The target is an RNA polymerase sigma factor 70 region 4 type 2 domain-containing protein from Pedobacter, possibly just one domain: MIGEEDLKKLMQSQNEGFQSALYEQYRCQVYGRFISFCKDKSMAVELMRRVFEKAEQEIKITGAIKGKISIWLLRISRNISREYLLDYSIKKSIAERCPVQLVLCEGFNPKEAAGLLGISLVEVMDKLRNRLRE

The starting design is a 73-residue minibinder: MSRKEKIKEIILRILDKYERGEVTEEFYEELVEDASGEVRDIIQDVVDYKRETGDEDFDALFEIANKLFKLIQ

The predicted pose of the binder on its target:
């Protein structure tokens, strides 16, 4: 495992070794998010592949990243999660989720959760507050 | 106040500010100032990321809430 600043230097130079280092150091974080999210190992692997593909594309365009790599990858992962829910039919899985699961466990904001669940923002906020006050 | 209860209070503050549309740089500074240890480090890392990238689509509040909630599950 190499230090974050050294990994950023590899990314900035676009050394082909950066892809392997990035994947090996962060794959568990990204996979863990998607296996919780999908409950389907094959789909979790595919979504993880898209995260690292998108990460490489961003580096190619910008030549570097700012901020902590782990948070950068979580941002990409969240965007891919959102696209997945919008593009794939998972209505039963969404219907079995609650505001707490979507917001606090899976990282969606309350407006997104309200839209996905088909309920008001007020109801989402009330559910979150009730859970936090238990 | 336990760490779990302190984290819940922080997330409740995030919800209140979000609902009122009153999320400011001052609020982020308050969150960091009022926190300590690993909690503060998490908040600071997310705030630093937001400031360094300028990414308006980044939901810093709910990244903080998500990361902190994972500490108490």
């Amino acid at each position: 495992m190499i230090g974050e600043e050294d990994l950023k230097k590899l990314m900035q130079s676009q050394n082909e070794g950066f892809q392997s280092a990035l994947y090996e150091q962060y794959r568990c974080q990204v996979y863990g998010r998607f296996i919780s999210f999908c409950k389907d190992k094959s789909m979790a692997v595919e979504l993880m592949r898209r995260v690292f593909e998108k990460a490489e594309q961003e580096i190619k365009i910008t030549g570097a990243i700012k901020g902590k790599i782990s948070i950068w990858l979580l941002r990409i992962s969240r965007n891919i999660s959102r696209e997945y829910l919008l593009d794939y039919s998972i209505k039963k899985s969404i219907a079995e989720r609650c505001p707490v699961q979507l917001v606090l466990c899976e990282g969606f904001n309350p407006k997104e959760a309200a839209g996905l669940l088909g309920i008001s923002l007020v109801e989402v906020m009330d559910k979150l507050r009730n859970r936090l006050r238990e | 106040m336990s760490r779990k209860e302190k984290i819940k209070e922080i997330i409740l503050r995030i919800l209140d500010k979000y609902e009122r549309g009153e999320v400011t740089e001052e609020f982020y500074e308050e969150l960091v100032e009022d926190a300590s240890g690993e909690v503060r480090d998490i908040i600071q890392d997310v705030v630093d990321y937001k400031r360094e990238t300028g990414d308006e689509d980044f939901d810093a509040l709910f990244e903080i809430a998500n990361k902190l909630f994972k500490l108490i599950q």

Binder helix 1 lies along target M125, L128, R129 and L132. Helix 3 and the following loop meet the target between K66 and R75, while helix 4 covers the target stretch from V103 to P110. All structures and binding effects here are predictions, not measurements, and may be mistaken. Each design makes swaps in the parent, the best design so far.

## Leucine 15

What does L15M do to a leucine that rests on target M125 and L128? The design is level with the parent by the score. Methionine keeps both contacts and also reaches target L104 and L132, so extra reach apparently adds little here.

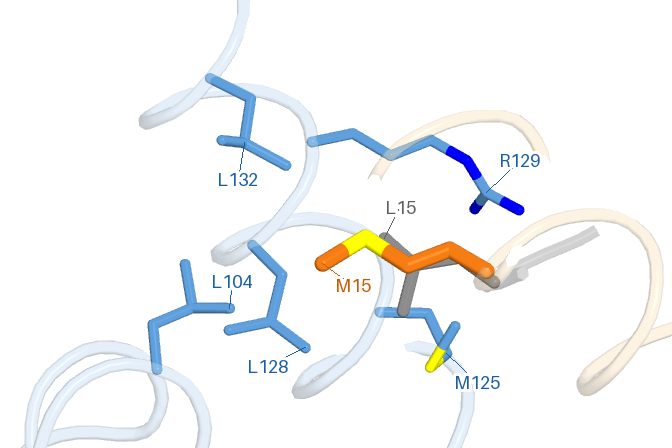
L15M near target M125 and L128, with the old side chain gray, the new one orange and target residues blue. Throughout, dashed lines are the polar contacts of just the one model drawn; a bond that most other predictions lack is treated as absent in the text.

## Alanine 65

Binder A65 only grazes target L104, so how does A65L fare? By the score, nothing much changes. The leucine finds no lasting contact with the target, which may explain why its bulk brings no benefit.

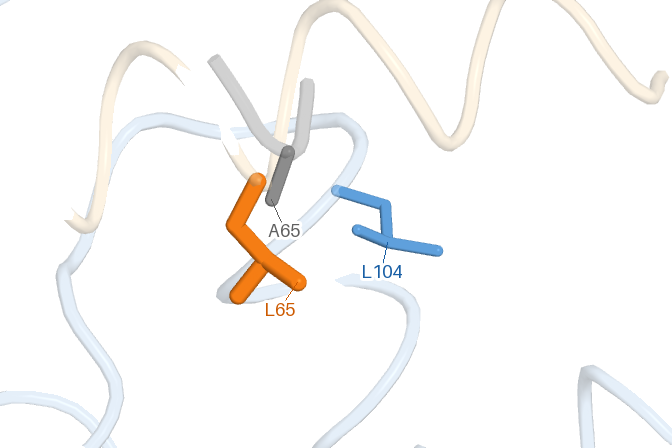
A65L beside target L104.

## Neighbours on helix 3

What comes of D45W+V46L, where D45 forms a salt bridge with target K68 and V46 brushes target I71? The design ties with the parent. Tryptophan lies against target K68 and I71, while L46 makes no stable contact. New packing may offset the lost charge pair.

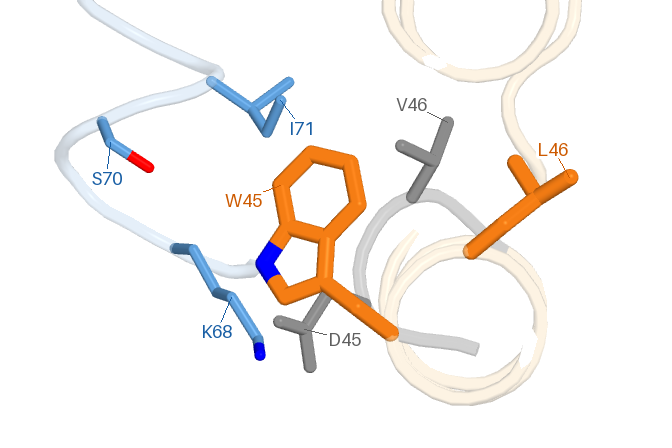
D45W+V46L with target K68, S70 and I71.

## Histidine at 66

Binder N66 hydrogen-bonds to the backbone of target L104 and C105 and touches G107, so what does N66H do? The score is essentially unchanged. Histidine keeps those bonds and adds packing against target C105 and E106, seemingly an equivalent polar partner.

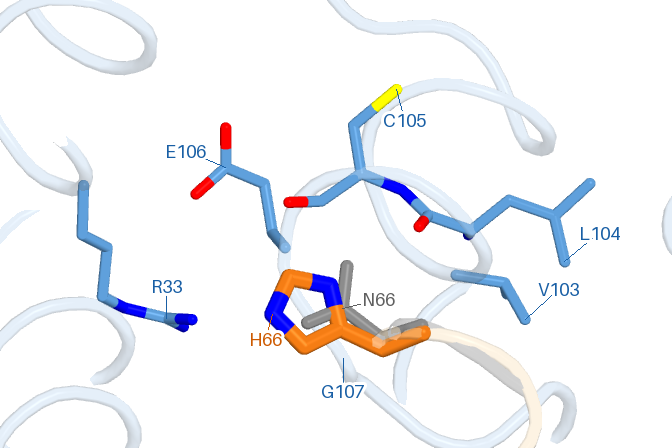
N66H against target L104 through G107.

## Glutamate 63

How does E63M fare, given that the glutamate hardly reaches target L74 and R78? This design is superior by the score and becomes the parent. M63 settles on target L74, as does binder K67, though binder D55 loses its salt bridge to target R75. A nonpolar side chain probably covers that leucine better than a carboxylate can.

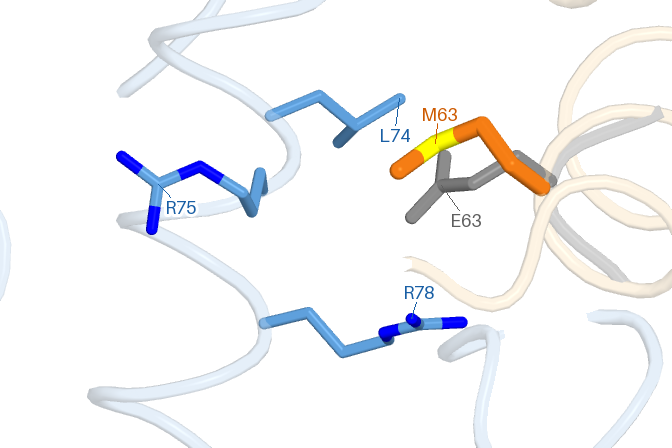
E63M near target L74, R75 and R78.

## Glutamine at 66

What if N66Q lengthens the amide that bonds to the backbone of target L104 and C105? Design and parent are comparable by the score. Glutamine retains the bond to target C105 and lies along C105, E106 and G107, perhaps trading a hydrogen bond for packing.

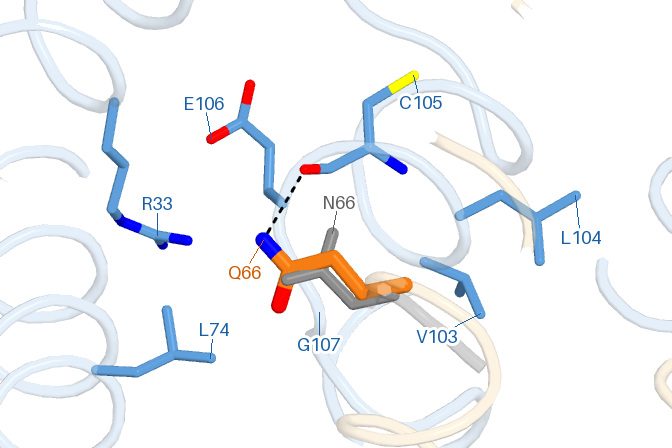
N66Q beside target L104 through G107.

## Positions 52 and 67

Binder E52 hydrogen-bonds to the backbone of target G67, and binder K67 leans on target I71 and L74, so what follows from E52N+K67E? The result is a draw by the score. N52 only skims target K66 and G67, while E67 still touches target L74. Neither the old bond nor the lysine's charge appears essential.

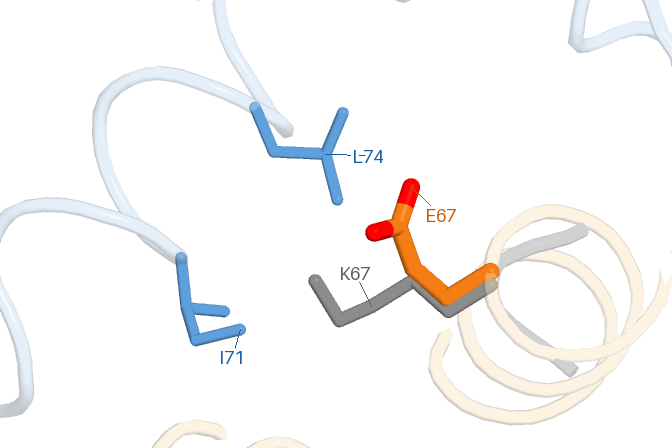
K67E with target I71 and L74.

## Two lysines

What happens with K50M+K67L, where K50 has no regular target partner and K67 meets target I71 and L74? By the score the pair is superior, and both swaps carry forward. L67 sits on target L74, and M50 still lacks a steady contact. Leucine may suit this nonpolar patch, but neither swap can be credited alone.

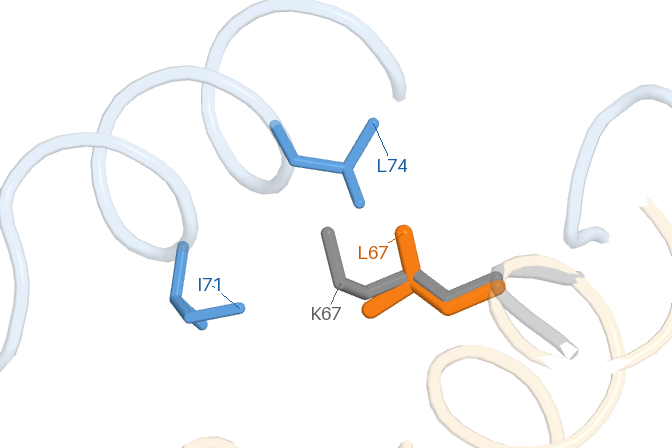
K67L with target I71 and L74.

## Methionine at 66

How does N66M fare in place of the asparagine bonded to the backbone of target L104 and C105? It proves superior by the score and joins the parent. Methionine gives up those bonds and spans target L74, L104, C105, E106 and G107. Binder Y18 gains a hydrogen bond to target N109, and binder D59 a backbone bond to target R78. Broader packing and these distant gains may both contribute.

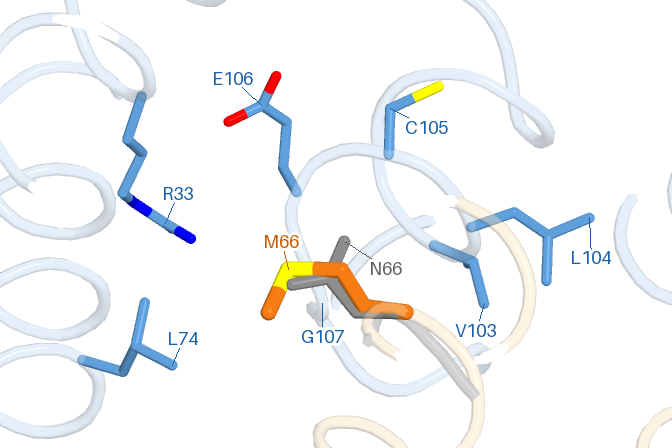
N66M among target L74 and L104 through G107.

## Alanine 65 revisited

With A65 still just brushing target L104, what does A65L do in this parent? The design is inferior by the score. Leucine now presses on target L104, while binder Y18 loses its hydrogen bond to target K111, and binder D59 its bond to target N109. Since the swap was neutral earlier, the bulk may disturb only this revised interface.

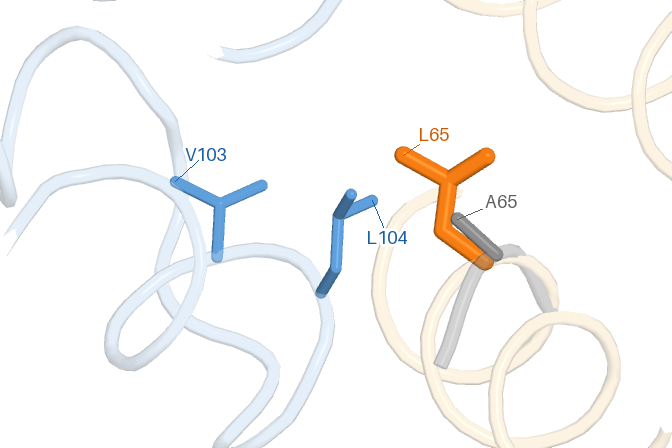
A65L near target V103 and L104.

## Two phenylalanines

Binder F58 lies on target I71 and R75, and binder F62 on target V103, N109 and P110, so what does F58W+F62E bring? It is far inferior by the score. W58 keeps only target R75. E62 forms a salt bridge with target R78 but leaves V103 and P110. Lost nonpolar packing is a likely cause, though the swaps' shares are unknown.

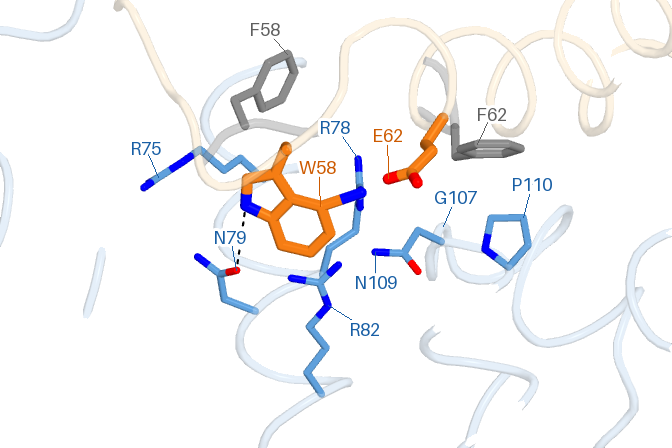
F58W+F62E with target R75, R78, N109 and P110.

## Tyrosine 18

What does Y18F do to a tyrosine that covers target N109, P110 and K111 and hydrogen-bonds to N109 and the K111 backbone? The score stays about the same. Phenylalanine loses the bonds, preserves the packing and adds target M125, suggesting that the ring is enough.

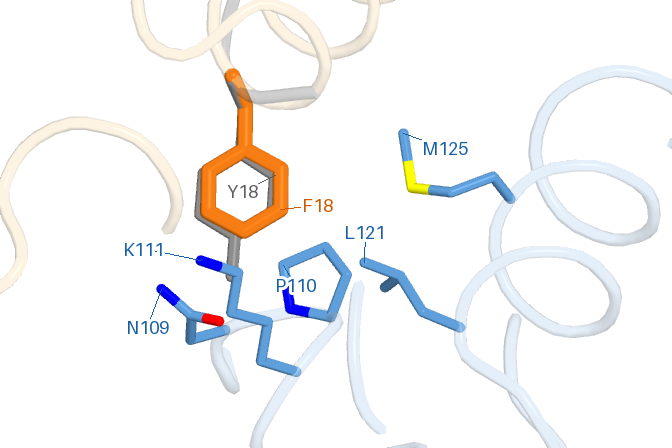
Y18F beside target N109, P110, K111 and M125.

## Methionine to glutamine

Binder M66 touches target L74 and L104 through G107, so how does M66Q compare? It roughly matches the parent by the score, and methionine stays. Glutamine leaves target L74 and L104 but bonds to the C105 backbone, which may compensate. Because glutamine also tied with asparagine earlier, this position shows no simple preference for nonpolar residues.

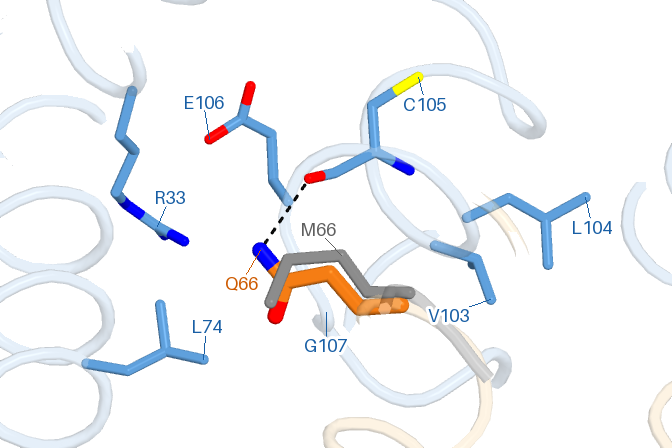
M66Q near target L74 and L104 through G107.

## Aspartate 16

What is the effect of D16L, where the aspartate makes only glancing contact with target R129? The score hardly moves. Leucine holds no steady target contact, so this position seems peripheral.

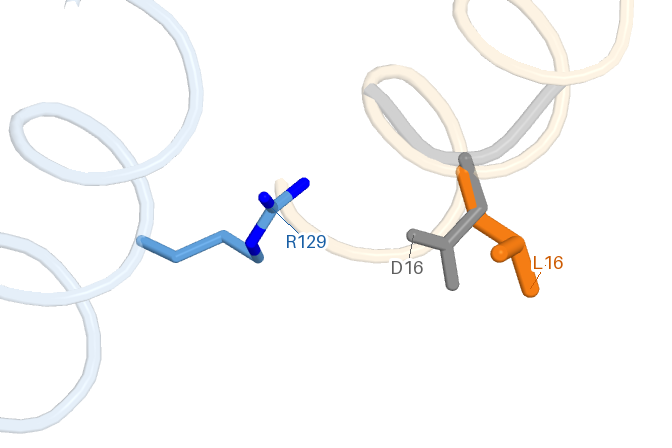
D16L beside target R129.

## Positions 62 and 66

How does F62N+M66Y fare, with F62 on target V103, N109 and P110, and M66 spanning target L74 and L104 through G107? By the score it is inferior. N62 hydrogen-bonds to target R78 and the F108 backbone, and Y66 to target R33. These bonds may not repay the packing lost at target V103, L104 and P110.

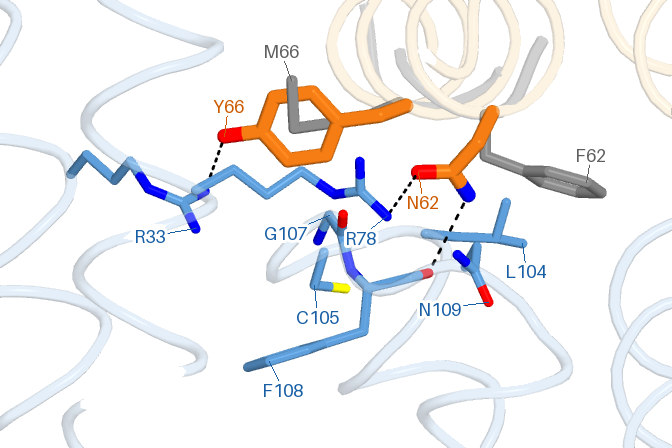
F62N+M66Y with target R33, R78, F108 and N109.

## Phenylalanine 62

What if F62M alone replaces the ring resting on target V103, N109 and P110? The result is inferior to the parent by the score. Methionine reaches target N109 and P110 but misses V103. Being hydrophobic is apparently insufficient, and the ring's size and shape probably matter.

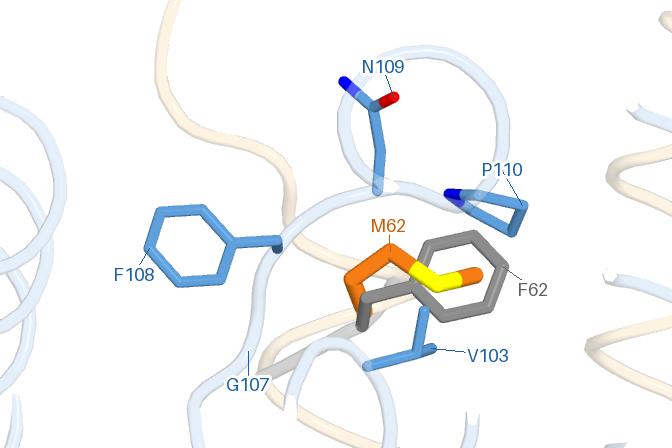
F62M near target V103, N109 and P110.

## Positions 15 and 63

Binder L15 contacts target M125 and L128, and binder M63 contacts target L74 and R78, so what does L15G+M63V do? This pair is inferior by the score. Glycine scarcely meets target M125, and valine keeps target R78 but loses L74. Either shortening could be responsible, and glycine may also destabilize helix 1.

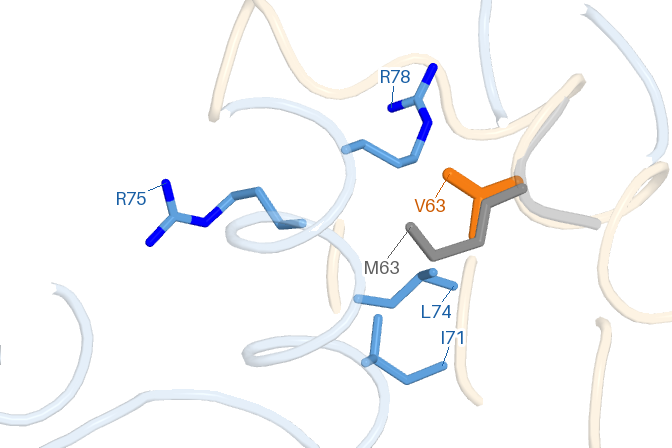
M63V with target L74 and R78.

## Positions 8 and 62

What comes of K8G+F62H, where K8 lies against target L132 and F62 against target V103, N109 and P110? The design comes out inferior by the score. G8 nearly loses target L132. H62 bonds to the backbone of target V103 and touches G107, F108 and N109, but leaves P110. A polar ring may fit poorly here, although the glycine could also contribute.

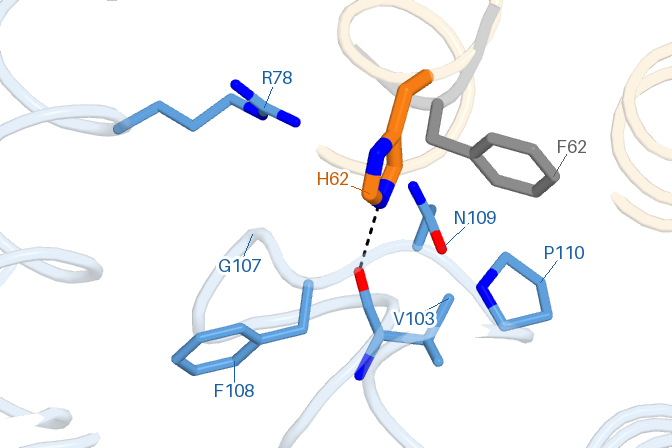
F62H among target V103 and G107 through P110.

## What does this target want?

The best design carries K50M+E63M+N66M+K67L, is far superior to the start by the score, and has a confidently predicted interface: MSRKEKIKEIILRILDKYERGEVTEEFYEELVEDASGEVRDIIQDVVDYMRETGDEDFDALFMIAMLLFKLIQ

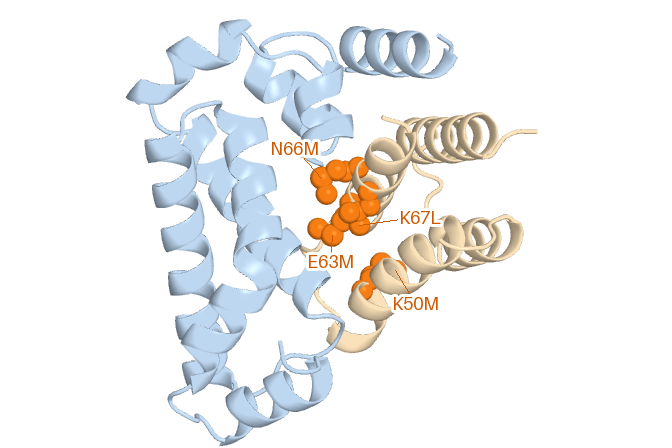
The final complex, with the target pale blue, the binder pale orange and side chains that differ from the start as orange spheres.

The predictions favor well-fitted nonpolar packing along binder helix 4. Phenylalanine at 62 covers target V103, N109 and P110, and every design replacing it is inferior. Methionine at 63 reaches target L74, joined by leucine at 67, whose gain comes only together with K50M. Methionine at 66 links target L74 to the L104–G107 stretch, though glutamine does comparably.

The predictions also favor keeping leucine or methionine at binder 15 and accept tyrosine or phenylalanine at 18. Binder I11, L12, Y49 and F69 supply further modelled packing, but are untested. Swaps at binder 16, 45 and 52 make little difference.

For predicted binding, avoid extra bulk at binder 65 in the final interface, and be wary of glycine at helical contacts or of trading nonpolar packing at 62 for hydrogen bonds or a salt bridge.